# Engineering a nanobody against a bacterial GIY-YIG nuclease family protein

A phenylalanine, set in a strand between a tyrosine and a glutamate, marked the site on the target, a bacterial GIY-YIG nuclease family protein. All structures and binding changes described here came from computation, and none was observed experimentally.

Target sequence: MDGYYVYILASRRHGTLYVGVTNDLIRRVYEHREKLLKSFTSRHDVTRLVYFETFDDPLSAITREKQIKGWKRDYKVNIIEQSNPYWTDLYPTLV

Starting nanobody: ELQLVESGGGLVQAGGSLTVSCAASGFTFRLLSIGWSRQAPGKERELVAAINVLGITKYADTVKGRFTISRDNAKNTLYLQMNSLKPEDTAMYYCAKFRGGFLTEPDYWGQGTQVTVSG

A model of the two together, with the target as the first chain:
């Protein structure tokens, strides 16, 4: 329960990317998938969880989110593909 | 707070087998990408094996075919089965948590368990 997460959603393999941070990964991704957030992800169908990182403290997670948001797209694609080369939706394995 | 506690190390003869375990607490285990690194005296720590949330595994070339990583999410435990052990496998074995992908550096590890292979 006491965890913090930086995550990447994608619309599809090599599609539009969204980077976020949360203290409840499963609920936050559920909210994106159900379009409960009036946001960029709901307008662009960016709902596939393709990557996430885990942290013990919120400052580290927030700092990392800002770092990843500033990366060029190729760097984001690279960290996704290191451990998830086919951009498999991770959400079903977590629920 | 995340805690990783290794066990199962010991002295074994070359050609033998050994299983080391890592008990994890303080985080939801099924959400971790987790693995094993090792460090021999005077050498740099190196990745041995890792397993992610999808069950995808990665192995160092030096252990492929001999070592098997596995996880038991119900018991919050990571395992490394080591077969056909060689003297060069002698090292301190550390359970390690990866931030995310396997190319990221581990950001946590335990105190380690010593594996010594004689002969």

Residues were numbered sequentially along each chain, without an antibody numbering scheme. The target's phenylalanine, F52, met the binder's L31 from CDR1 and V53 from CDR2, while K97, R99 and G101 of CDR3 hydrogen-bonded to the same strand. Each mutant was built on and compared with the working design, the best up to that point.

## 1. V53I and R99Y

Following V53I and R99Y, the complex showed greatly impaired predicted binding. Binder V53 had rested against target F52 and L94, while R99 lay along target E53 and F55, pairing its backbone with that of T54. The mutant could not be placed reliably, and the two mutations' effects could not be separated.

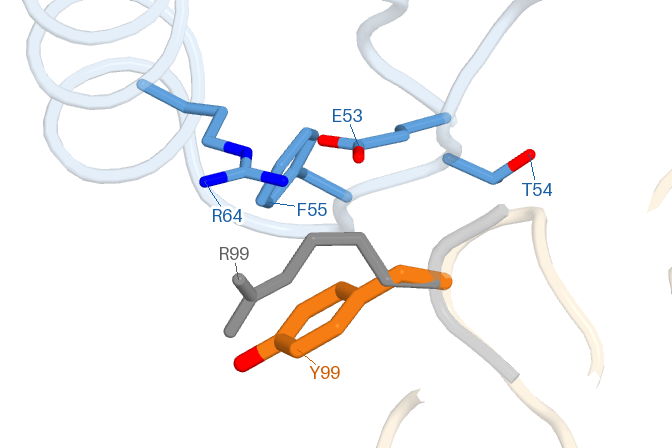
R99Y near target E53, T54, F55 and R64, with the old side chain gray, the new orange and target residues blue. Only one of the repeated predictions is pictured each time, with dashes for its possible hydrogen bonds; the text counts only contacts that most of the models share.

## 2. L103N

Where L103N was made, predicted affinity was preserved. In CDR3, asparagine kept leucine's contact with target Q82 and added a hydrogen bond to its backbone. However, binder F27 lost target G3 and binder Y108 lost target D56, perhaps offsetting the new bond. Leucine stayed.

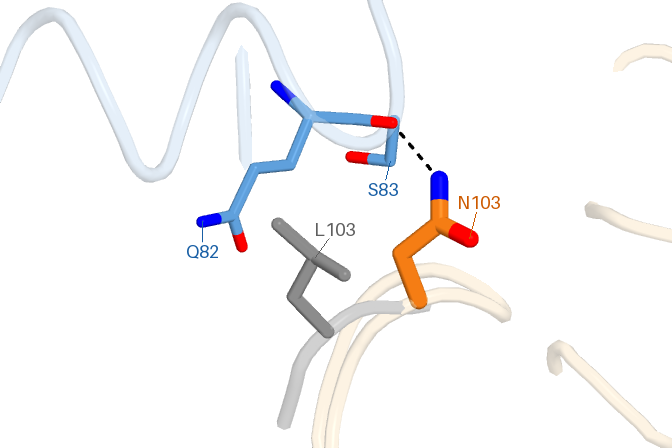
L103N beside target Q82 and S83.

## 3. R99H and G101F

The computed effect of R99H with G101F on binding was negative. Histidine retained target T54 and F55 but no longer reached E53. Phenylalanine traded glycine's backbone hydrogen bond to target Y51 for contact with Y51, F52, S83 and L90. Binder F102 took over target Q82 from L103, and binder Y108 lost target D56. The added packing apparently could not repay these losses, and the pair was discarded.

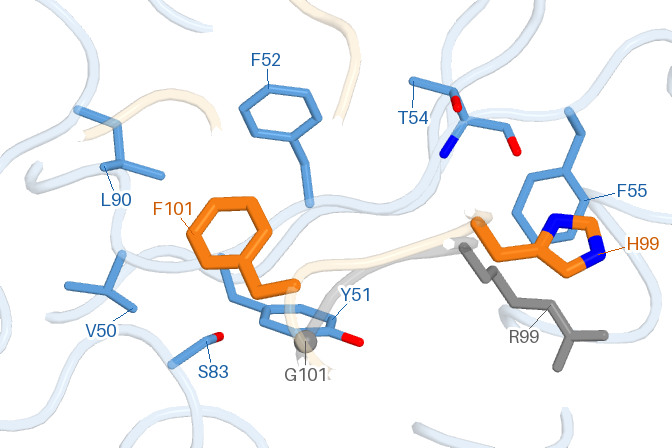
R99H and G101F with target Y51, F52, T54, F55, S83 and L90.

## 4. I56V

For I56V, the predicted outcome was essentially no change in affinity. Both side chains only grazed target S83 from CDR2, so the deleted methyl group had probably contributed little. Isoleucine was retained.

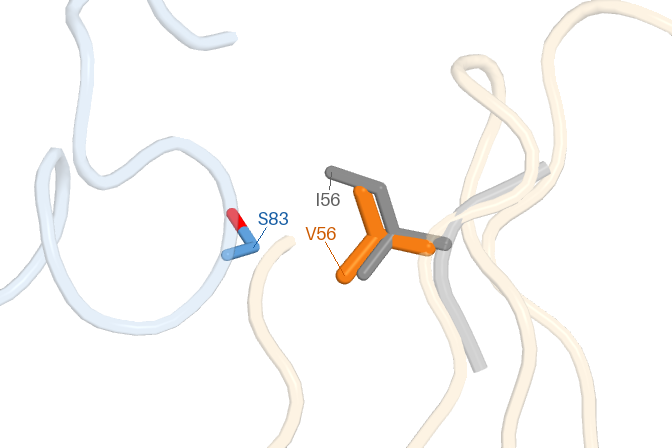
I56V beside target S83.

## 5. R99Y

R99Y alone pushed predicted binding sharply downward, leaving no dependable bound arrangement. A rigid, neutral ring may have been a poor substitute for a flexible, positive chain beside target E53 and F55. This mutation thus sufficed for a large loss without V53I, and was rejected.

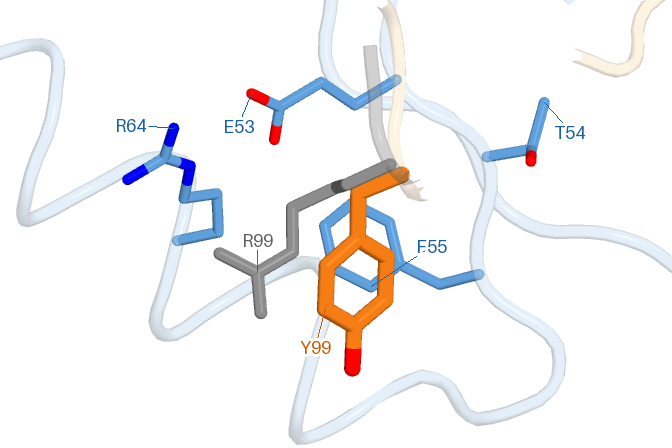
R99Y with target E53, T54, F55 and R64.

## 6. G100M

G100M rendered the nanobody a much weaker predicted binder. This CDR3 glycine had skimmed target Y51, F52 and E53. The mutant's placement was uncertain, but a side chain may have crowded the strand or restricted a bend that glycine allowed. Glycine stayed.

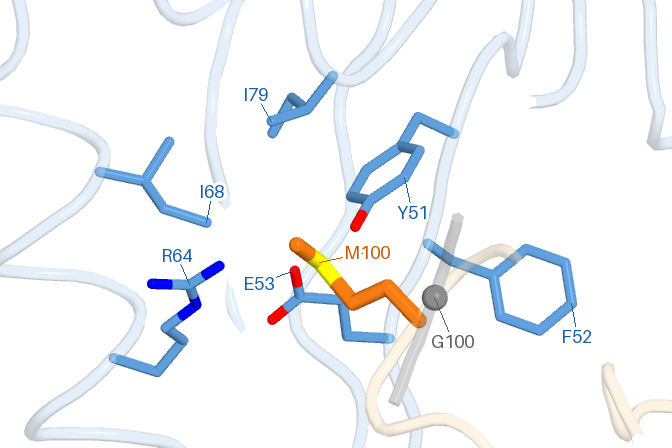
G100M, overlaid on the earlier design's pose, near target Y51, F52, E53 and R64.

## 7. V53I and I56R

Following V53I and I56R, modelled binding was severely impaired. In CDR2, valine had touched target F52 and L94, and I56 had brushed target S83. Without a trustworthy mutant structure, contacts could not explain the loss or assign it to either mutation. Neither was kept.

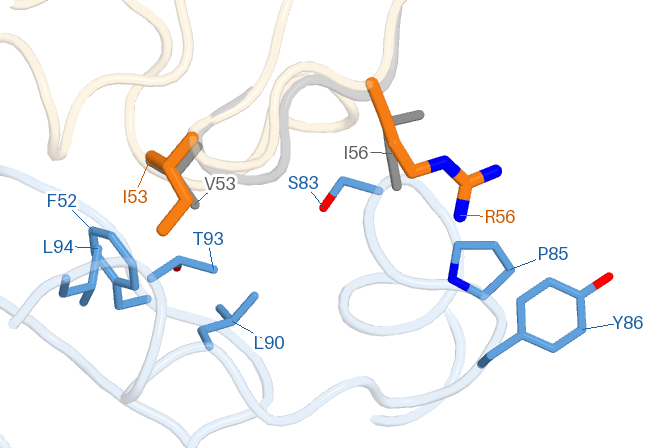
V53I and I56R, overlaid on the earlier design's pose, near target F52, S83, P85 and L94.

## 8. L54I

Where L54I was made, computed affinity held steady. Isoleucine maintained this CDR2 position's contacts with target T88 and L90 and also reached T93. An equally large hydrophobic side chain seemed to serve about as well, and leucine remained.

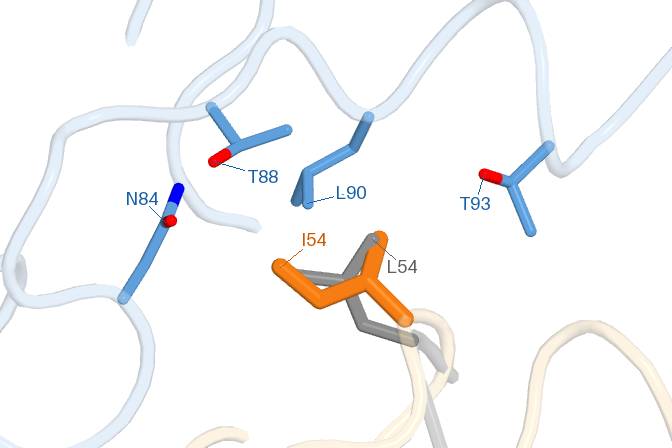
L54I among target N84, T88, L90 and T93.

## 9. R99N and G100A

The effect of R99N with G100A on predicted binding was negative, and the mutant's contacts were uncertain. Asparagine lacked arginine's reach along target E53 and F55, while alanine added a methyl group close to the same strand. Either could have been responsible, and the starting sequence remained the working design.

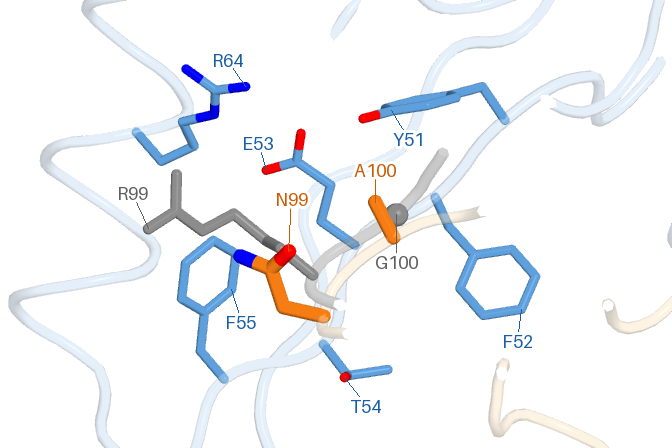
R99N and G100A along target Y51 to F55, with R64.

## 10. Y108H

For Y108H, the prediction was a gain of affinity. At the end of CDR3, tyrosine had both leaned on target D56 and hydrogen-bonded to it; histidine kept only the bond. A smaller polar ring may have suited the aspartate better, although the contacts did not fully explain the gain, since binder E1 also brought a like charge near D56. Y108H entered the working design.

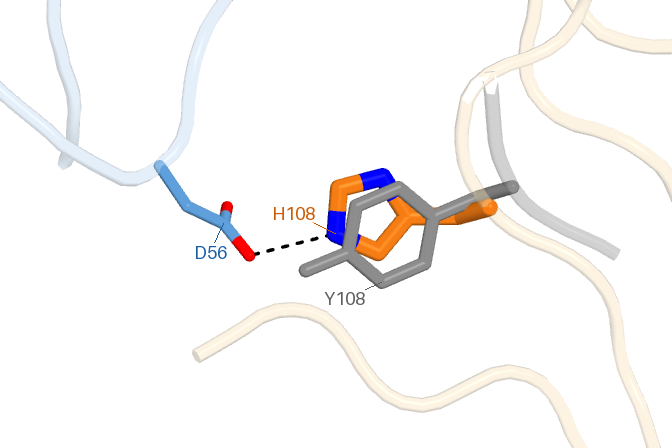
Y108H beside target D56.

## 11. F27Y and H108R

Together, F27Y and H108R moved predicted binding essentially nowhere. In CDR1, tyrosine preserved the ring's contacts with target G3, Y5 and T54 and added a hydrogen bond to the F55 backbone. Arginine replaced histidine's hydrogen bond to target D56 with a salt bridge. Such polar contacts may only have repaid the cost of shedding water. Neither mutation was adopted.

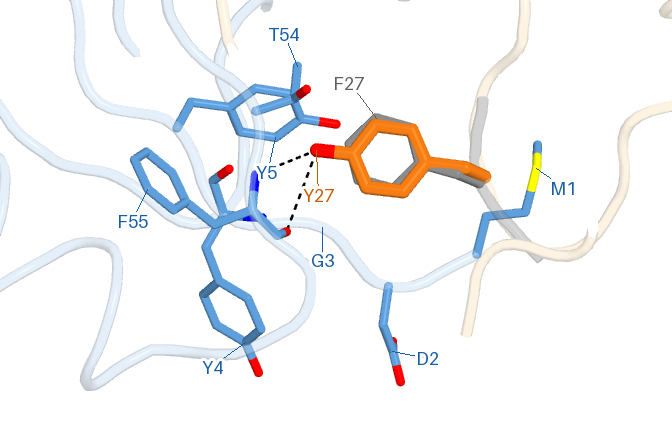
F27Y near target G3, Y5, T54 and F55.

## 12. R30W

R30W rendered the binder less potent in the prediction. Arginine in CDR1 had donated a hydrogen bond to the backbone of target L94, whereas tryptophan scarcely reached that residue. A polar anchor was apparently lost with little packing in return, so arginine stayed.

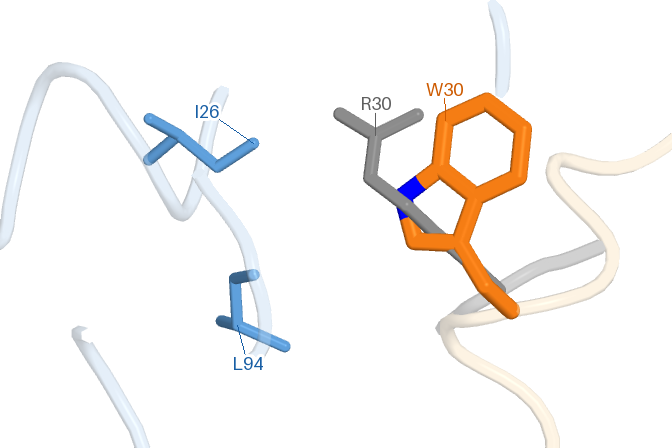
R30W with target I26 and L94.

## 13. V53W and F98L

Following V53W and F98L, the complex showed improved predicted binding. In the working design, valine had contacted only target F52; tryptophan spread across Y51, F52, S83 and L90. Binder R99 and F102 gained backbone hydrogen bonds to target T54 and S83, respectively, and binder L103 reached target I79.

Position 98 in CDR3 hardly met target T54 before or after. Broader coverage of a largely hydrophobic patch by tryptophan was therefore the likelier cause, though neither mutation was tested alone. Both joined the working design.

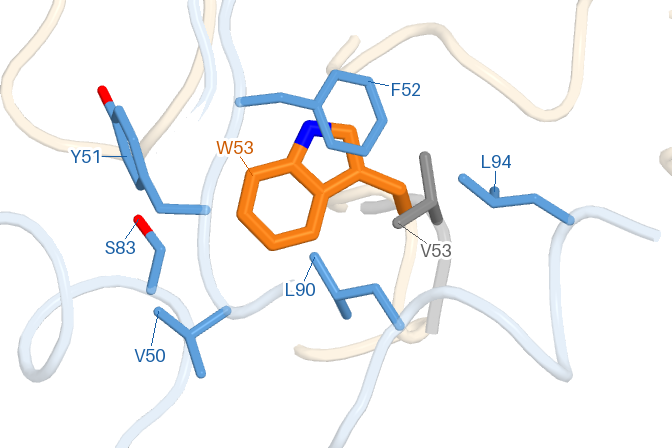
V53W among target Y51, F52, S83 and L90.

## 14. L54V

Where L54V was made, expected affinity fell. Leucine had by now spanned target N84, T88 and L90, but valine reached only L90. It was probably too short to cover the neighbouring target loop, and was rejected.

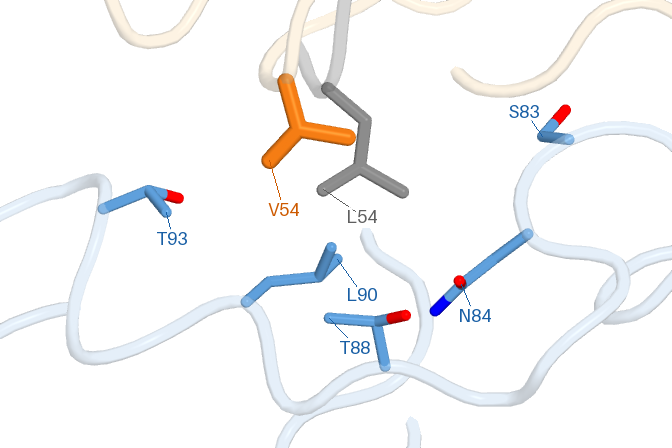
L54V near target N84, T88 and L90.

## 15. G101K and L103Y

The modelled effect of G101K with L103Y was strongly negative. Lysine gave up glycine's backbone hydrogen bond to target Y51 and brought positive charge near target R64. Tyrosine lost leucine's hold on target I79 and Q82, and binder R99 lost a salt bridge to target E53. Repulsion and lost packing may both have contributed. The pair was dropped.

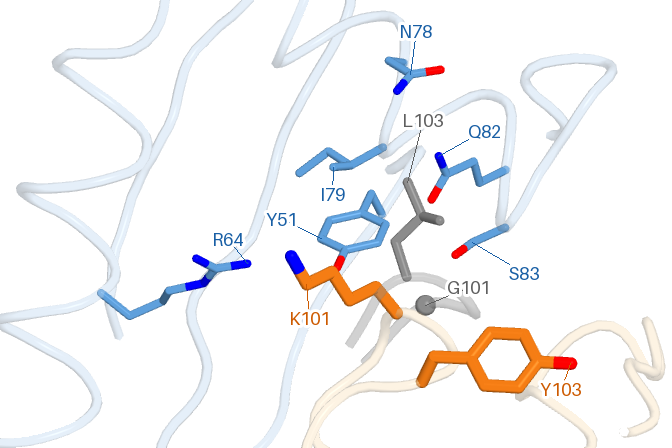
G101K and L103Y with target Y51, R64, I79 and Q82.

## 16. L54Q

For L54Q, the predicted outcome was a loss of affinity. Like valine, glutamine kept target L90 but lost N84 and T88. Length alone therefore seemed insufficient: the position appeared to need the hydrophobic bulk of leucine or isoleucine. Leucine was kept.

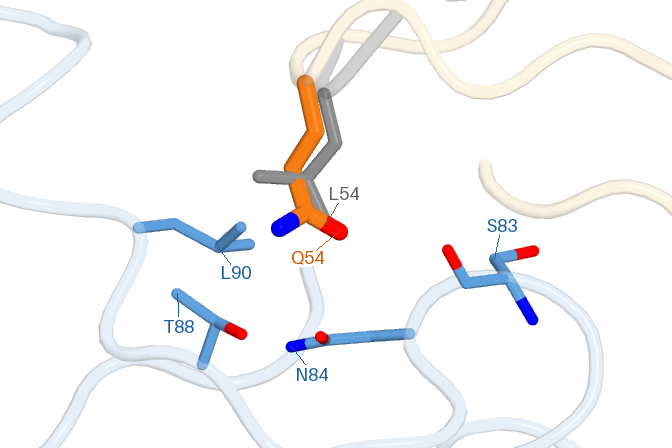
L54Q near target S83, N84, T88 and L90.

## 17. G100R

G100R drove computed binding steeply downward. Where glycine had made only light contact, arginine pressed against target E53 and the like-charged R64. Binder R99 lost its packing and salt bridge with target E53, and a backbone hydrogen bond to T54. Because neutral methionine had also fared badly, crowding or lost flexibility probably mattered alongside repulsion. The mutation was discarded.

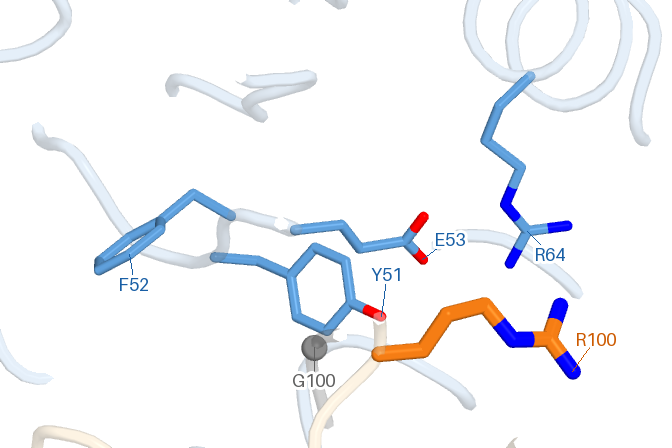
G100R with target Y51, F52, E53 and R64.

## The final design and the target's preferences

The best design carried V53W, F98L and Y108H. It was predicted to bind far better than the starting nanobody, with moderate confidence in its modelled interface.

Final sequence: ELQLVESGGGLVQAGGSLTVSCAASGFTFRLLSIGWSRQAPGKERELVAAINWLGITKYADTVKGRFTISRDNAKNTLYLQMNSLKPEDTAMYYCAKLRGGFLTEPDHWGQGTQVTVSG

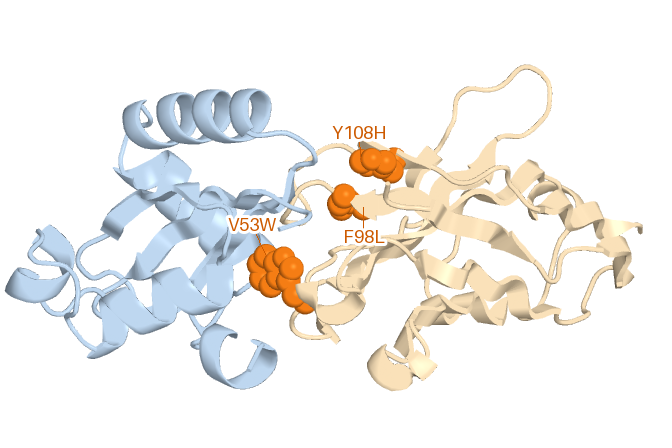
The final complex, with the target pale blue, the binder pale orange and side chains that differ from the start as orange spheres.

The predictions favored hydrophobic cover around target F52 and L90, supplied by binder L31, a broad aromatic ring at 53 (tested only with F98L) and a leucine-sized nonpolar residue at 54. An aromatic residue at binder 27 covered target Y5, and leucine at 103 met the target helix bearing I79 and Q82.

They also favored polar anchors along the target strand: binder K97 at target T54, R99 at E53 and T54, and the G101 backbone at Y51, with glycine retained at 100. Elsewhere, arginine at binder 30 suited the target's L94 backbone, and histidine at 108 suited target D56 better than tyrosine.

The changes to avoid, by these predictions, were replacements within the binder's R99–G100–G101 segment, further positive charge near target R64, tryptophan at binder 30, and a shorter or polar side chain at binder 54.